Engineer: The site on this MoaF-like domain-containing protein mixes hydrophobic side chains with charged ones, across strands and loops. How does a binder cover the greasy parts without stranding polar groups away from water?

The target is: MNTTSKKFYTNSRLKIKMNAIVLEMLFETENKMSFTIIDGGGKIENGYTETVETKVTELRTNLFLITWKEISGTTISQIHDLENKLVYTNITMTNGKFYQTTGTIITHNPY

The starting minibinder, 73 residues long, is: GELARAIDRAWRLLEPLLERYDGREARRARRSFRRALRRRARTPEDVRRILRRTRATYGATALLVSPGDEVRR

The predicted pose of the binder on its target:
């Protein structure tokens, strides 16, 4: 068995770059992900980590929508484009501020 | 000393997150953080733990984007 969509994301580990920040995402279960800051760019300490309850939707082969809500109430929507190695991120804070950015996938370890 | 340096560094690390909030909420967050430091910060590790909790409360994920990434109406 070479790959399956479920195995591909469960236990998947991705290193991504967003602006000056490098972080690693580990999809621990079907609906749980932890991220860890590898290089915080002077804005957040290295090693900072959070575990969040996620919903992962396969839009098509190698294209995933990941959504979660943080303890703060901030909501995040991310698209992982594995083919082009791009990450599109929308962040909405409870005060109404809305951010959009495009980042890159540095490494992806599906198995 | 070492504790005081850890406290100063923690304030510098918190400030970029608070810039995402209006003045009232930012002032409230600073008061809460200062109180937590006064009550519980005995070692540099205590300071780091308090900072981590505060960042989780105010949405540390916002630090992954720059202010220039904000979509204006």
């Amino acid at each position: 068995m070479n790959t399956t969509s479920k195995k591909f994301y469960t236990n998947s580990r991705l290193k991504i770059k967003m602006n000056a920040i490098v972080l690693e995402m580990l999809f621990e279960t079907e609906n749980k992900m932890s991220f860890t800051i590898i290089d915080g760019g002077g804005k957040i300490e290295n090693g900072y980590t959070e575990t969040v309850e996620t919903k992962v939707t396969e839009l098509r082969t190698n294209l995933f929508l990941i959504t979660w809500k943080e303890i703060s109430g901030t909501t995040i929507s991310q698209i992982h484009d594995l083919e082009n190695k791009l990450v599109y991120t929308n962040i909405t804070m409870t005060n109404g501020k809305f951010y959009q950015t495009t980042g890159t996938i540095i490494t992806h370890n599906p198995y | 000393g070492e504790l005081a340096r850890a406290i100063d560094r923690a304030w510098r690390l918190l400030e970029p997150l608070l810039e995402r909030y209006d003045g009232r909420e930012a002032r409230r967050a600073r008061r809460s953080f200062r109180r937590a430091l006064r009550r519980r910060a005995r070692t540099p590790e205590d300071v780091r733990r308090i900072l981590r909790r505060t960042r989780a409360t105010y949405g540390a994920t916002a630090l992954l984007v720059s202010p220039g990434d904000e979509v204006r109406r």

Analyst: Every structure and binding change here is computed, not measured in a lab. Each variant is built on the best design so far, the incumbent, and compared with it.

Engineer: In helix 3, binder R55 lies against target I44, hydrogen-bonds to K43's backbone and forms a salt bridge with E45. Would you keep R to E at position 55 or drop it?

Analyst: Keep it; predicted binding improves. The glutamate touches target Y48, and binder A56 gains a backbone hydrogen bond with target S72. These gains may outweigh placing a like charge near target E45.

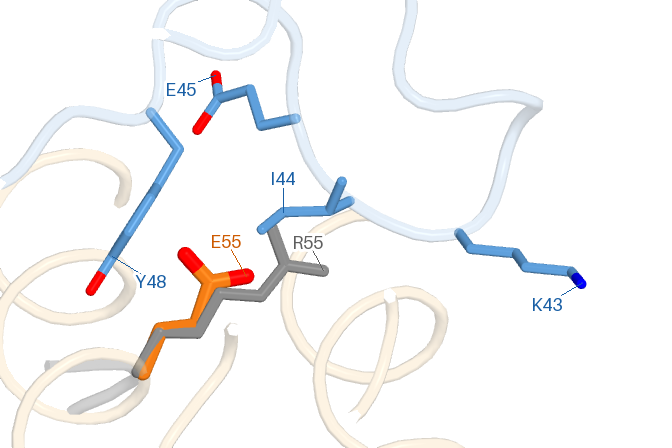
R to E at position 55, with the old side chain gray, the new one orange, and target K43, I44, E45 and Y48 blue. These views use one predicted model apiece and draw its polar contacts as dashes; some don't hold up in repeat predictions, and the text doesn't count them.

Engineer: In helix 1, binder R20 rests on target M93, its backbone hydrogen-bonding to N95 and K97. With only R to A at position 20, how would affinity compare?

Analyst: Predicted affinity is far lower than the incumbent's. Alanine keeps the backbone bonds but loses target M93, suggesting that covering this methionine matters here.

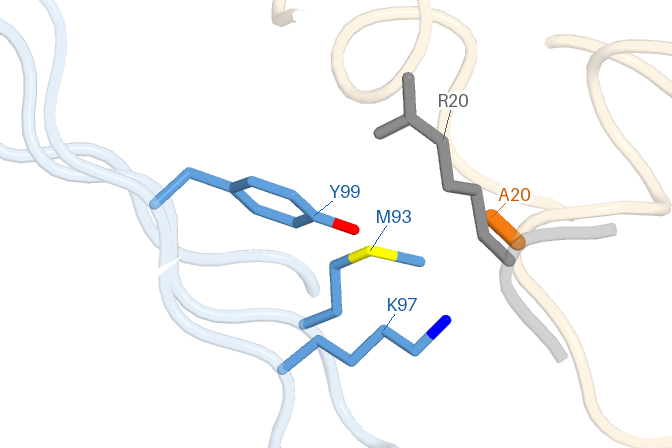
R to A at position 20, with target M93, K97 and Y99.

Engineer: Binder L51 grazes target E45, binder A56 bonds to target S72, and binder A60 meets target Y48. Should I prioritize L to F at position 51, A to F at position 56 and A to L at position 60 together?

Analyst: No; predicted binding falls sharply, and no reliable pose emerges. The added bulk may crowd helices 3 and 4, but no single substitution can be blamed.

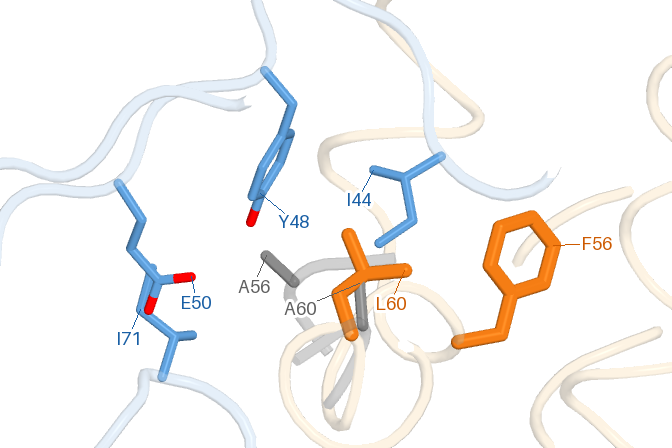
A to L at position 60 and A to F at position 56, with target I44, Y48, E50 and I71.

Engineer: In helix 4, binder L64 sits against target M18 and I21, with a backbone bond to N19. What is the impact of L to Y at position 64?

Analyst: Predicted binding strength decreases. Tyrosine keeps those contacts and adds target F35, I37 and I44, but binder T61 loses target F35, and binder D69 loses its hydrogen bond to target T101. The larger ring may unsettle its neighbours.

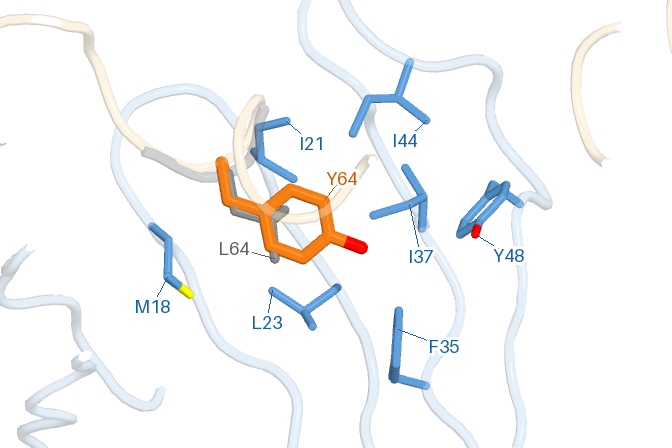
L to Y at position 64, with target M18, I21, F35, I37 and I44.

Engineer: Binder Y21 contacts target M93, binder Y58 skims target S72 and M93, and binder G59 skims target S72 and T74. Is combining Y to K at position 21, Y to A at position 58 and G to F at position 59 favourable or unfavourable?

Analyst: Strongly unfavourable, as modelled. Without a dependable pose, contacts cannot say which substitution is responsible.

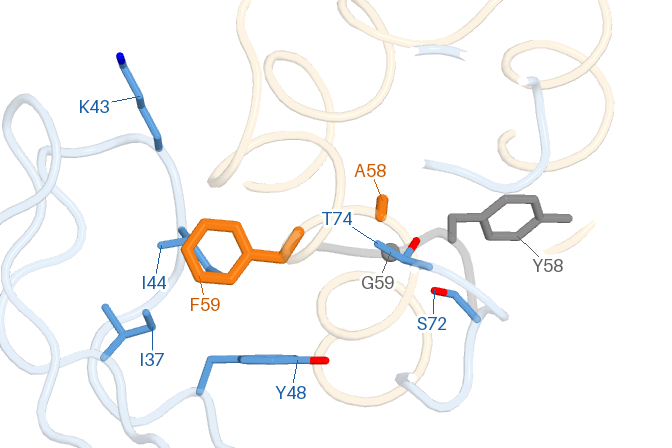
G to F at position 59 and Y to A at position 58, overlaid on the earlier pose, with target Y48, S72 and T74.

Engineer: Is Y to P at position 21, that same loop contact with target M93, harmful or helpful?

Analyst: Very harmful in the prediction, which leaves the binder's placement uncertain. Proline restricts the backbone and may distort the loop.

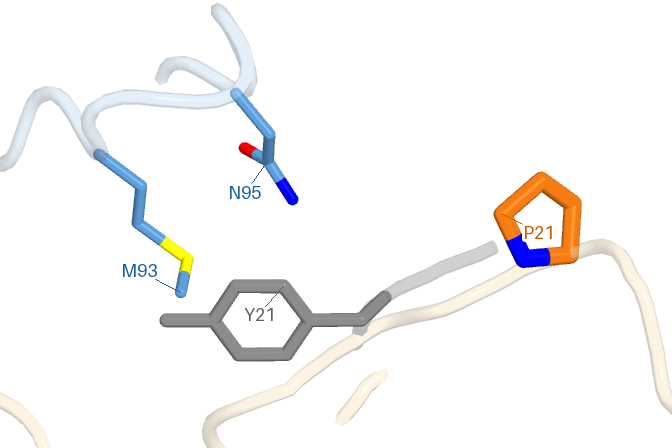
Y to P at position 21, overlaid on the earlier pose, with target M93 and N95.

Engineer: The binder's own E70, in its tail loop, lies along target K97 and Y99. Would you keep E to V at position 70?

Analyst: Drop it; predicted binding suffers badly. Valine retains target Y99 but loses K97, whose positive charge probably suits glutamate.

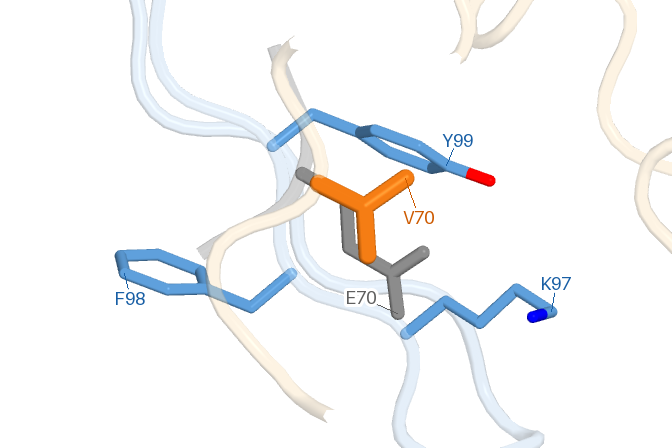
E to V at position 70, with target K97, F98 and Y99.

Engineer: In helix 3, binder T57 only brushes target S72. How would affinity compare after T to R at position 57?

Analyst: Predicted affinity is higher, making this the incumbent. Arginine also just brushes target S72, so the contacts don't explain the gain.

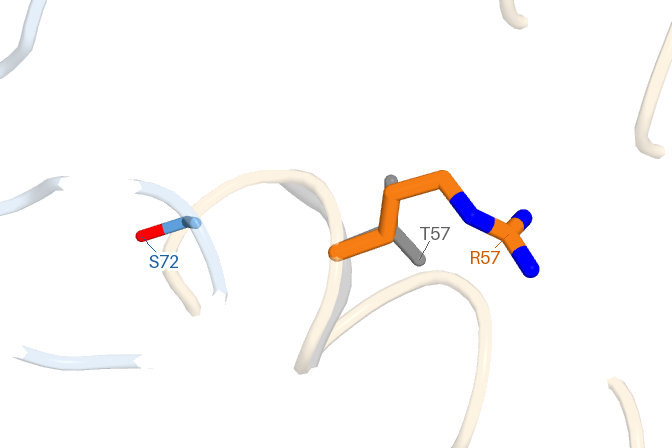
T to R at position 57, with target S72.

Engineer: Binder E55 now has only marginal contact with target Y48. Should I prioritize E to Y at position 55?

Analyst: Yes; predicted binding rises, and tyrosine carries forward. It lies against target I44, E45 and Y48 and hydrogen-bonds to E45's backbone. A neutral ring with a polar tip plausibly suits this mixed surface, while removing the charge repulsion.

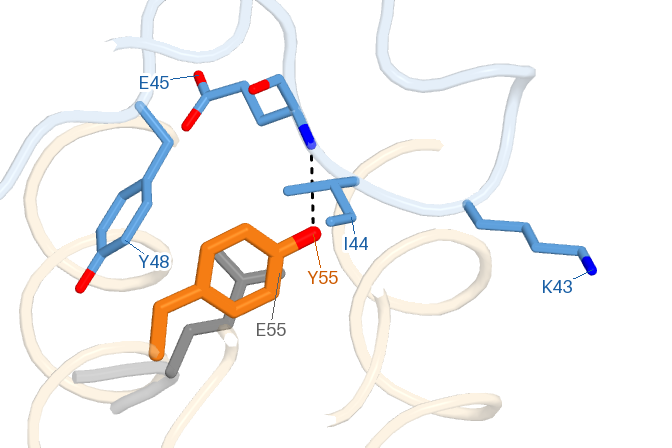
E to Y at position 55, with target K43, I44, E45 and Y48.

Engineer: Besides that tyrosine's contacts, binder R20 still covers target M93, and binder T61 touches target F35 and hydrogen-bonds to target E70. What is the impact of R to Y at position 20, Y to F at position 55 and T to S at position 61?

Analyst: Computed binding strength drops steeply. The new tyrosine reaches target M93 and Y99, but phenylalanine loses target E45, and serine keeps its hydrogen bond while losing its packing. The missing hydroxyl and methyl could both matter, though neither is isolated.

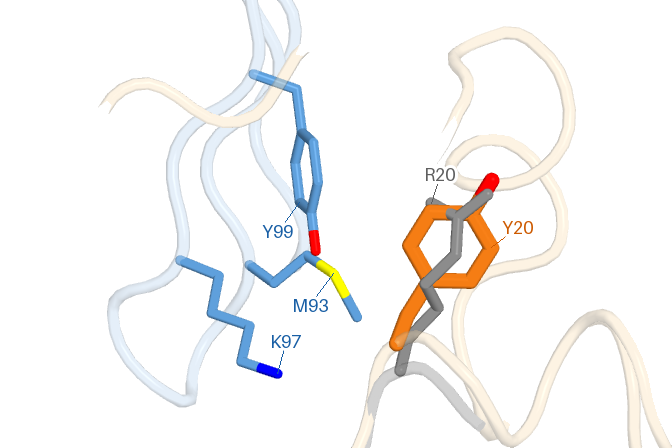
R to Y at position 20, with target M93, K97 and Y99.

Engineer: Binder L13, in helix 1, meets target I44 and E45, while binder Y21 and A62 touch target M93. Are L to I at position 13, Y to F at position 21 and A to R at position 62 together harmful or helpful?

Analyst: Very harmful, by prediction. Isoleucine loses target I44, phenylalanine makes no stable contact, and binder R20 lets go of target M93, N95 and K97. The new arginine meets target M93, perhaps a poor setting for a charge, but the causes are entangled.

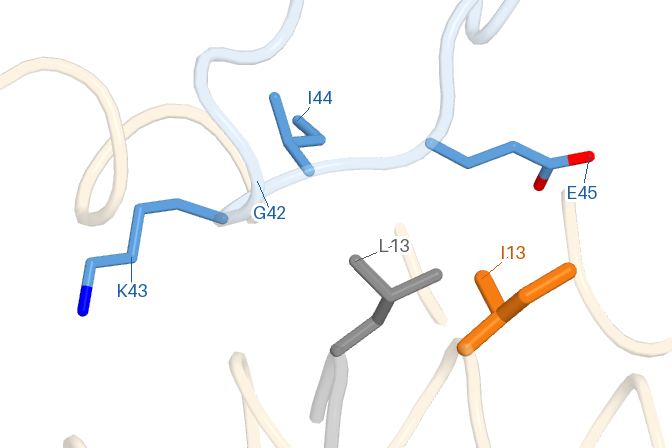
L to I at position 13, with target G42, K43, I44 and E45.

Engineer: Binder L13 again starts on target I44 and E45, binder A60 on target Y48, and binder V65 on target Y99 and T101. Would you keep L to E at position 13, A to L at position 60 and V to L at position 65?

Analyst: Drop them; predicted binding is far weaker, with no trustworthy pose. Both variants with leucine at position 60 fare badly, but each carries other substitutions.

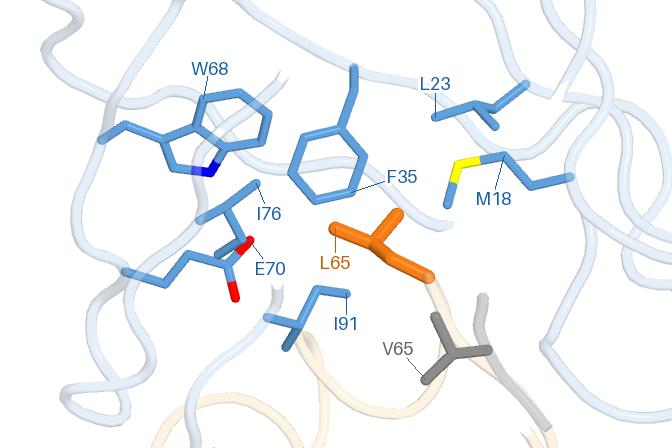
V to L at position 65, overlaid on the earlier pose, with target M18, L23, F35, I76 and I91.

Engineer: In helix 3, binder R52 forms a salt bridge with target E45 and leans on Y48. How would affinity compare with R to H at position 52?

Analyst: It is predicted to be higher, and histidine joins the incumbent. It keeps target Y48 and hydrogen-bonds to E45. A compact polar ring may fit here better than a long, flexible cation.

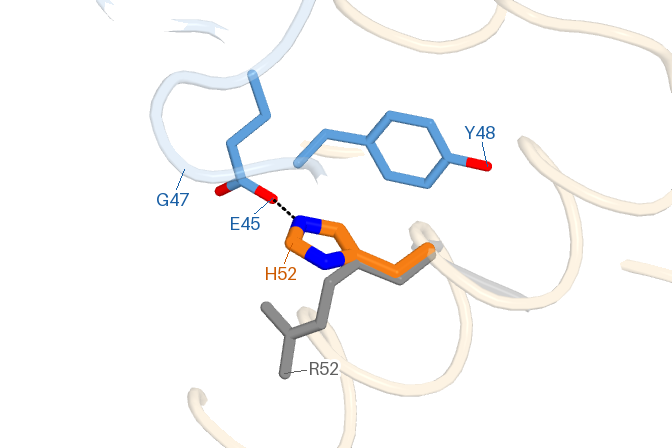
R to H at position 52, with target E45, G47 and Y48.

Engineer: Binder A56 makes a backbone hydrogen bond to target Y48. Should I prioritize A to K at position 56?

Analyst: No particular reason; predicted binding is about the same, so alanine stays. Lysine keeps the bond and reaches target E50 and I71, perhaps gaining too little to repay ordering its long chain.

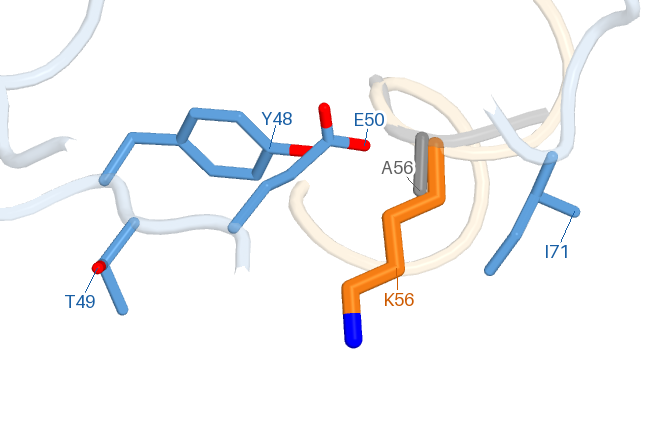
A to K at position 56, with target Y48, T49, E50 and I71.

Engineer: Binder L13 now touches target E45, with binder Y21 and A62 on target M93. What is the impact of L to M at position 13, Y to K at position 21 and A to L at position 62?

Analyst: Predicted binding strength increases, and all three carry forward. Methionine spans target I44 and E45, leucine covers target M93 and Y99, and lysine hardly reaches M93. Binder R20 loses its contacts with target M93, N95 and K97. The new hydrophobic packing may compensate, though credit belongs to the set.

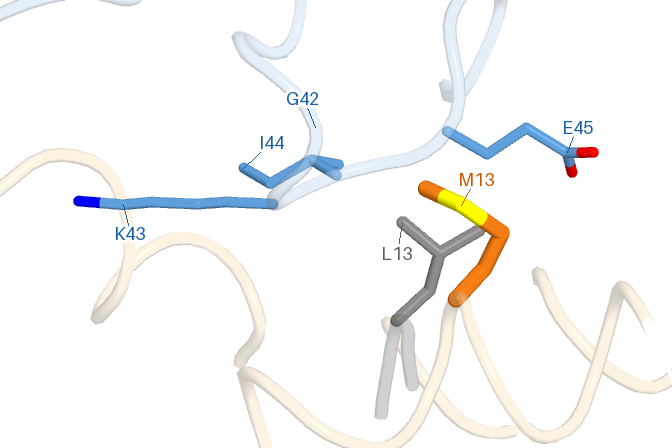
L to M at position 13, with target G42, K43, I44 and E45.

Engineer: Binder Y55 contacts target I44, E45 and Y48. Is Y to M at position 55 favourable or unfavourable?

Analyst: Unfavourable, as computed. Methionine keeps target I44 and Y48 but loses E45, including the backbone bond. That supports the inference that greasiness alone cannot replace tyrosine here.

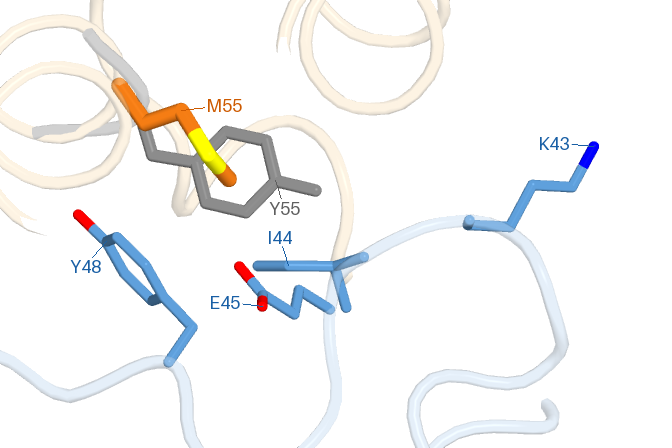
Y to M at position 55, with target K43, I44, E45 and Y48.

Engineer: Binder R48 grazes target E45, binder L64 rests on target M18 and I21, and binder E70 on target K97 and Y99. Are R to T at position 48, L to F at position 64 and E to D at position 70 jointly harmful or helpful?

Analyst: Very harmful in the prediction, with no settled pose. A bulkier ring or a shorter acid could contribute, but the three effects cannot be separated.

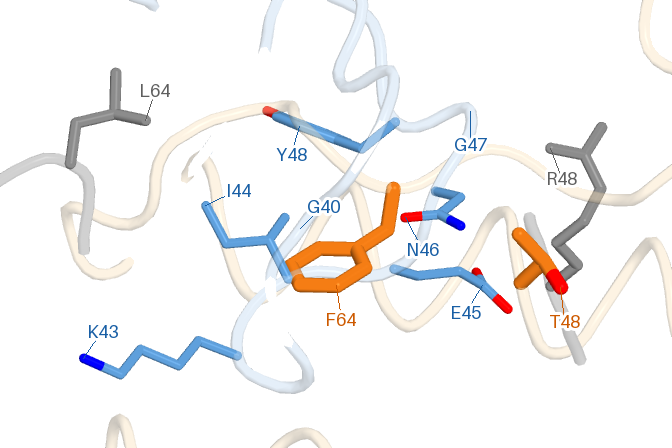
L to F at position 64 and R to T at position 48, overlaid on the earlier pose, with target K43, I44, E45 and Y48.

Engineer: In helix 3, binder L51 now presses against target E45. Would you keep L to I at position 51?

Analyst: Drop it; predicted binding suffers. Isoleucine scarcely reaches target E45, possibly because it branches closer to the backbone.

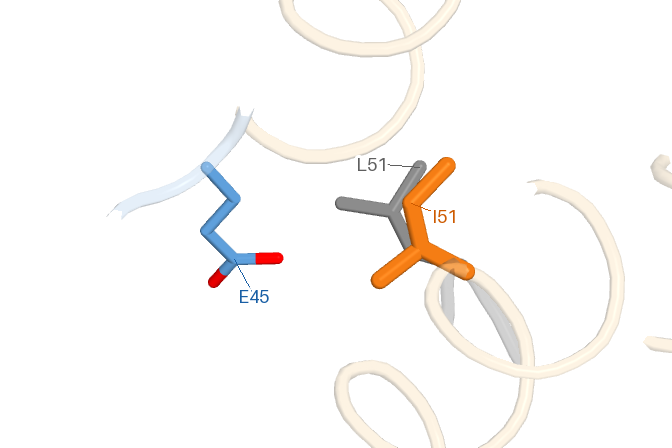
L to I at position 51, with target E45.

Engineer: Binder E70 still lies along target K97 and Y99. How would affinity compare with E to L at position 70?

Analyst: Predicted affinity is far lower, and the binder cannot be placed reliably. As with valine, removing the negative charge beside target K97 is a plausible cause.

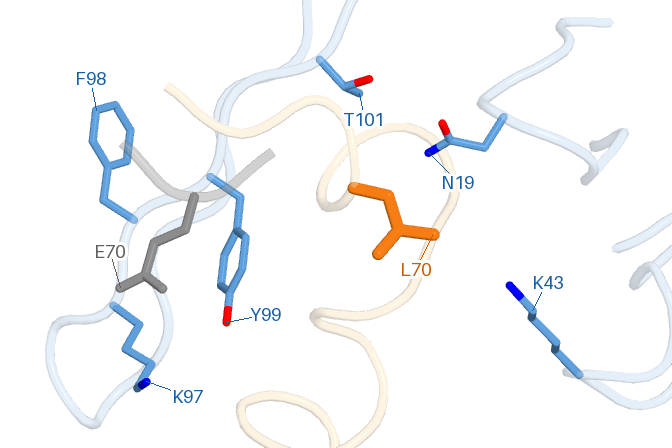
E to L at position 70, overlaid on the earlier pose, with target K97, F98 and Y99.

Engineer: Which design comes out best overall?

Analyst: The incumbent, which differs from the start by carrying M13, K21, H52, Y55, R57 and L62. Its modelled interface is confident, and its predicted binding is far better than the starting design's.

Its sequence is: GELARAIDRAWRMLEPLLERKDGREARRARRSFRRALRRRARTPEDVRRILHRTYARYGATLLLVSPGDEVRR

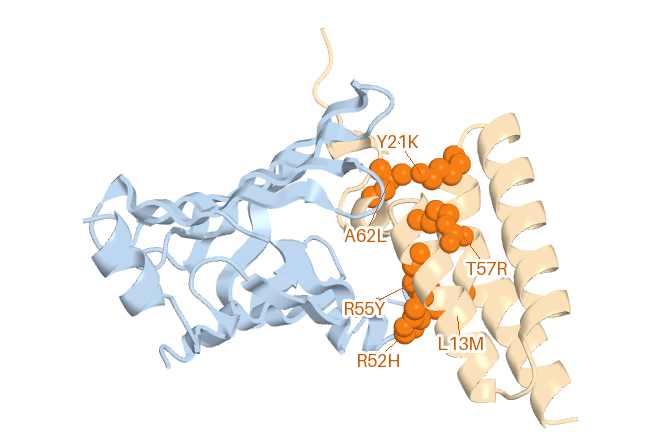
The whole final complex, with the target pale blue, the binder pale orange and side chains that differ from the start as orange spheres.

Engineer: What does this target want from a binder?

Analyst: Around target I44, E45 and Y48, the predictions favour rings that both pack and hydrogen-bond, binder H52 and Y55, supported by L51. They favour binder M13, K21 and L62 as a set, with the leucine covering target M93 and Y99, and binder R57 for unclear reasons.

Elsewhere, they favour retaining binder T61 against target F35 and E70, and aliphatic side chains at positions 63 to 65 over the hydrophobic surface. Binder D69 and V71 pair backbones with target Q100 and F98, while position 70 does best as glutamate beside target K97.

They disfavour a hydrophobic residue at binder position 70, proline at 21, tyrosine at 64, isoleucine at 51, methionine in place of tyrosine at 55, and trimming R20 while it covers target M93. Extra contacts and salt bridges do not by themselves ensure better predicted binding.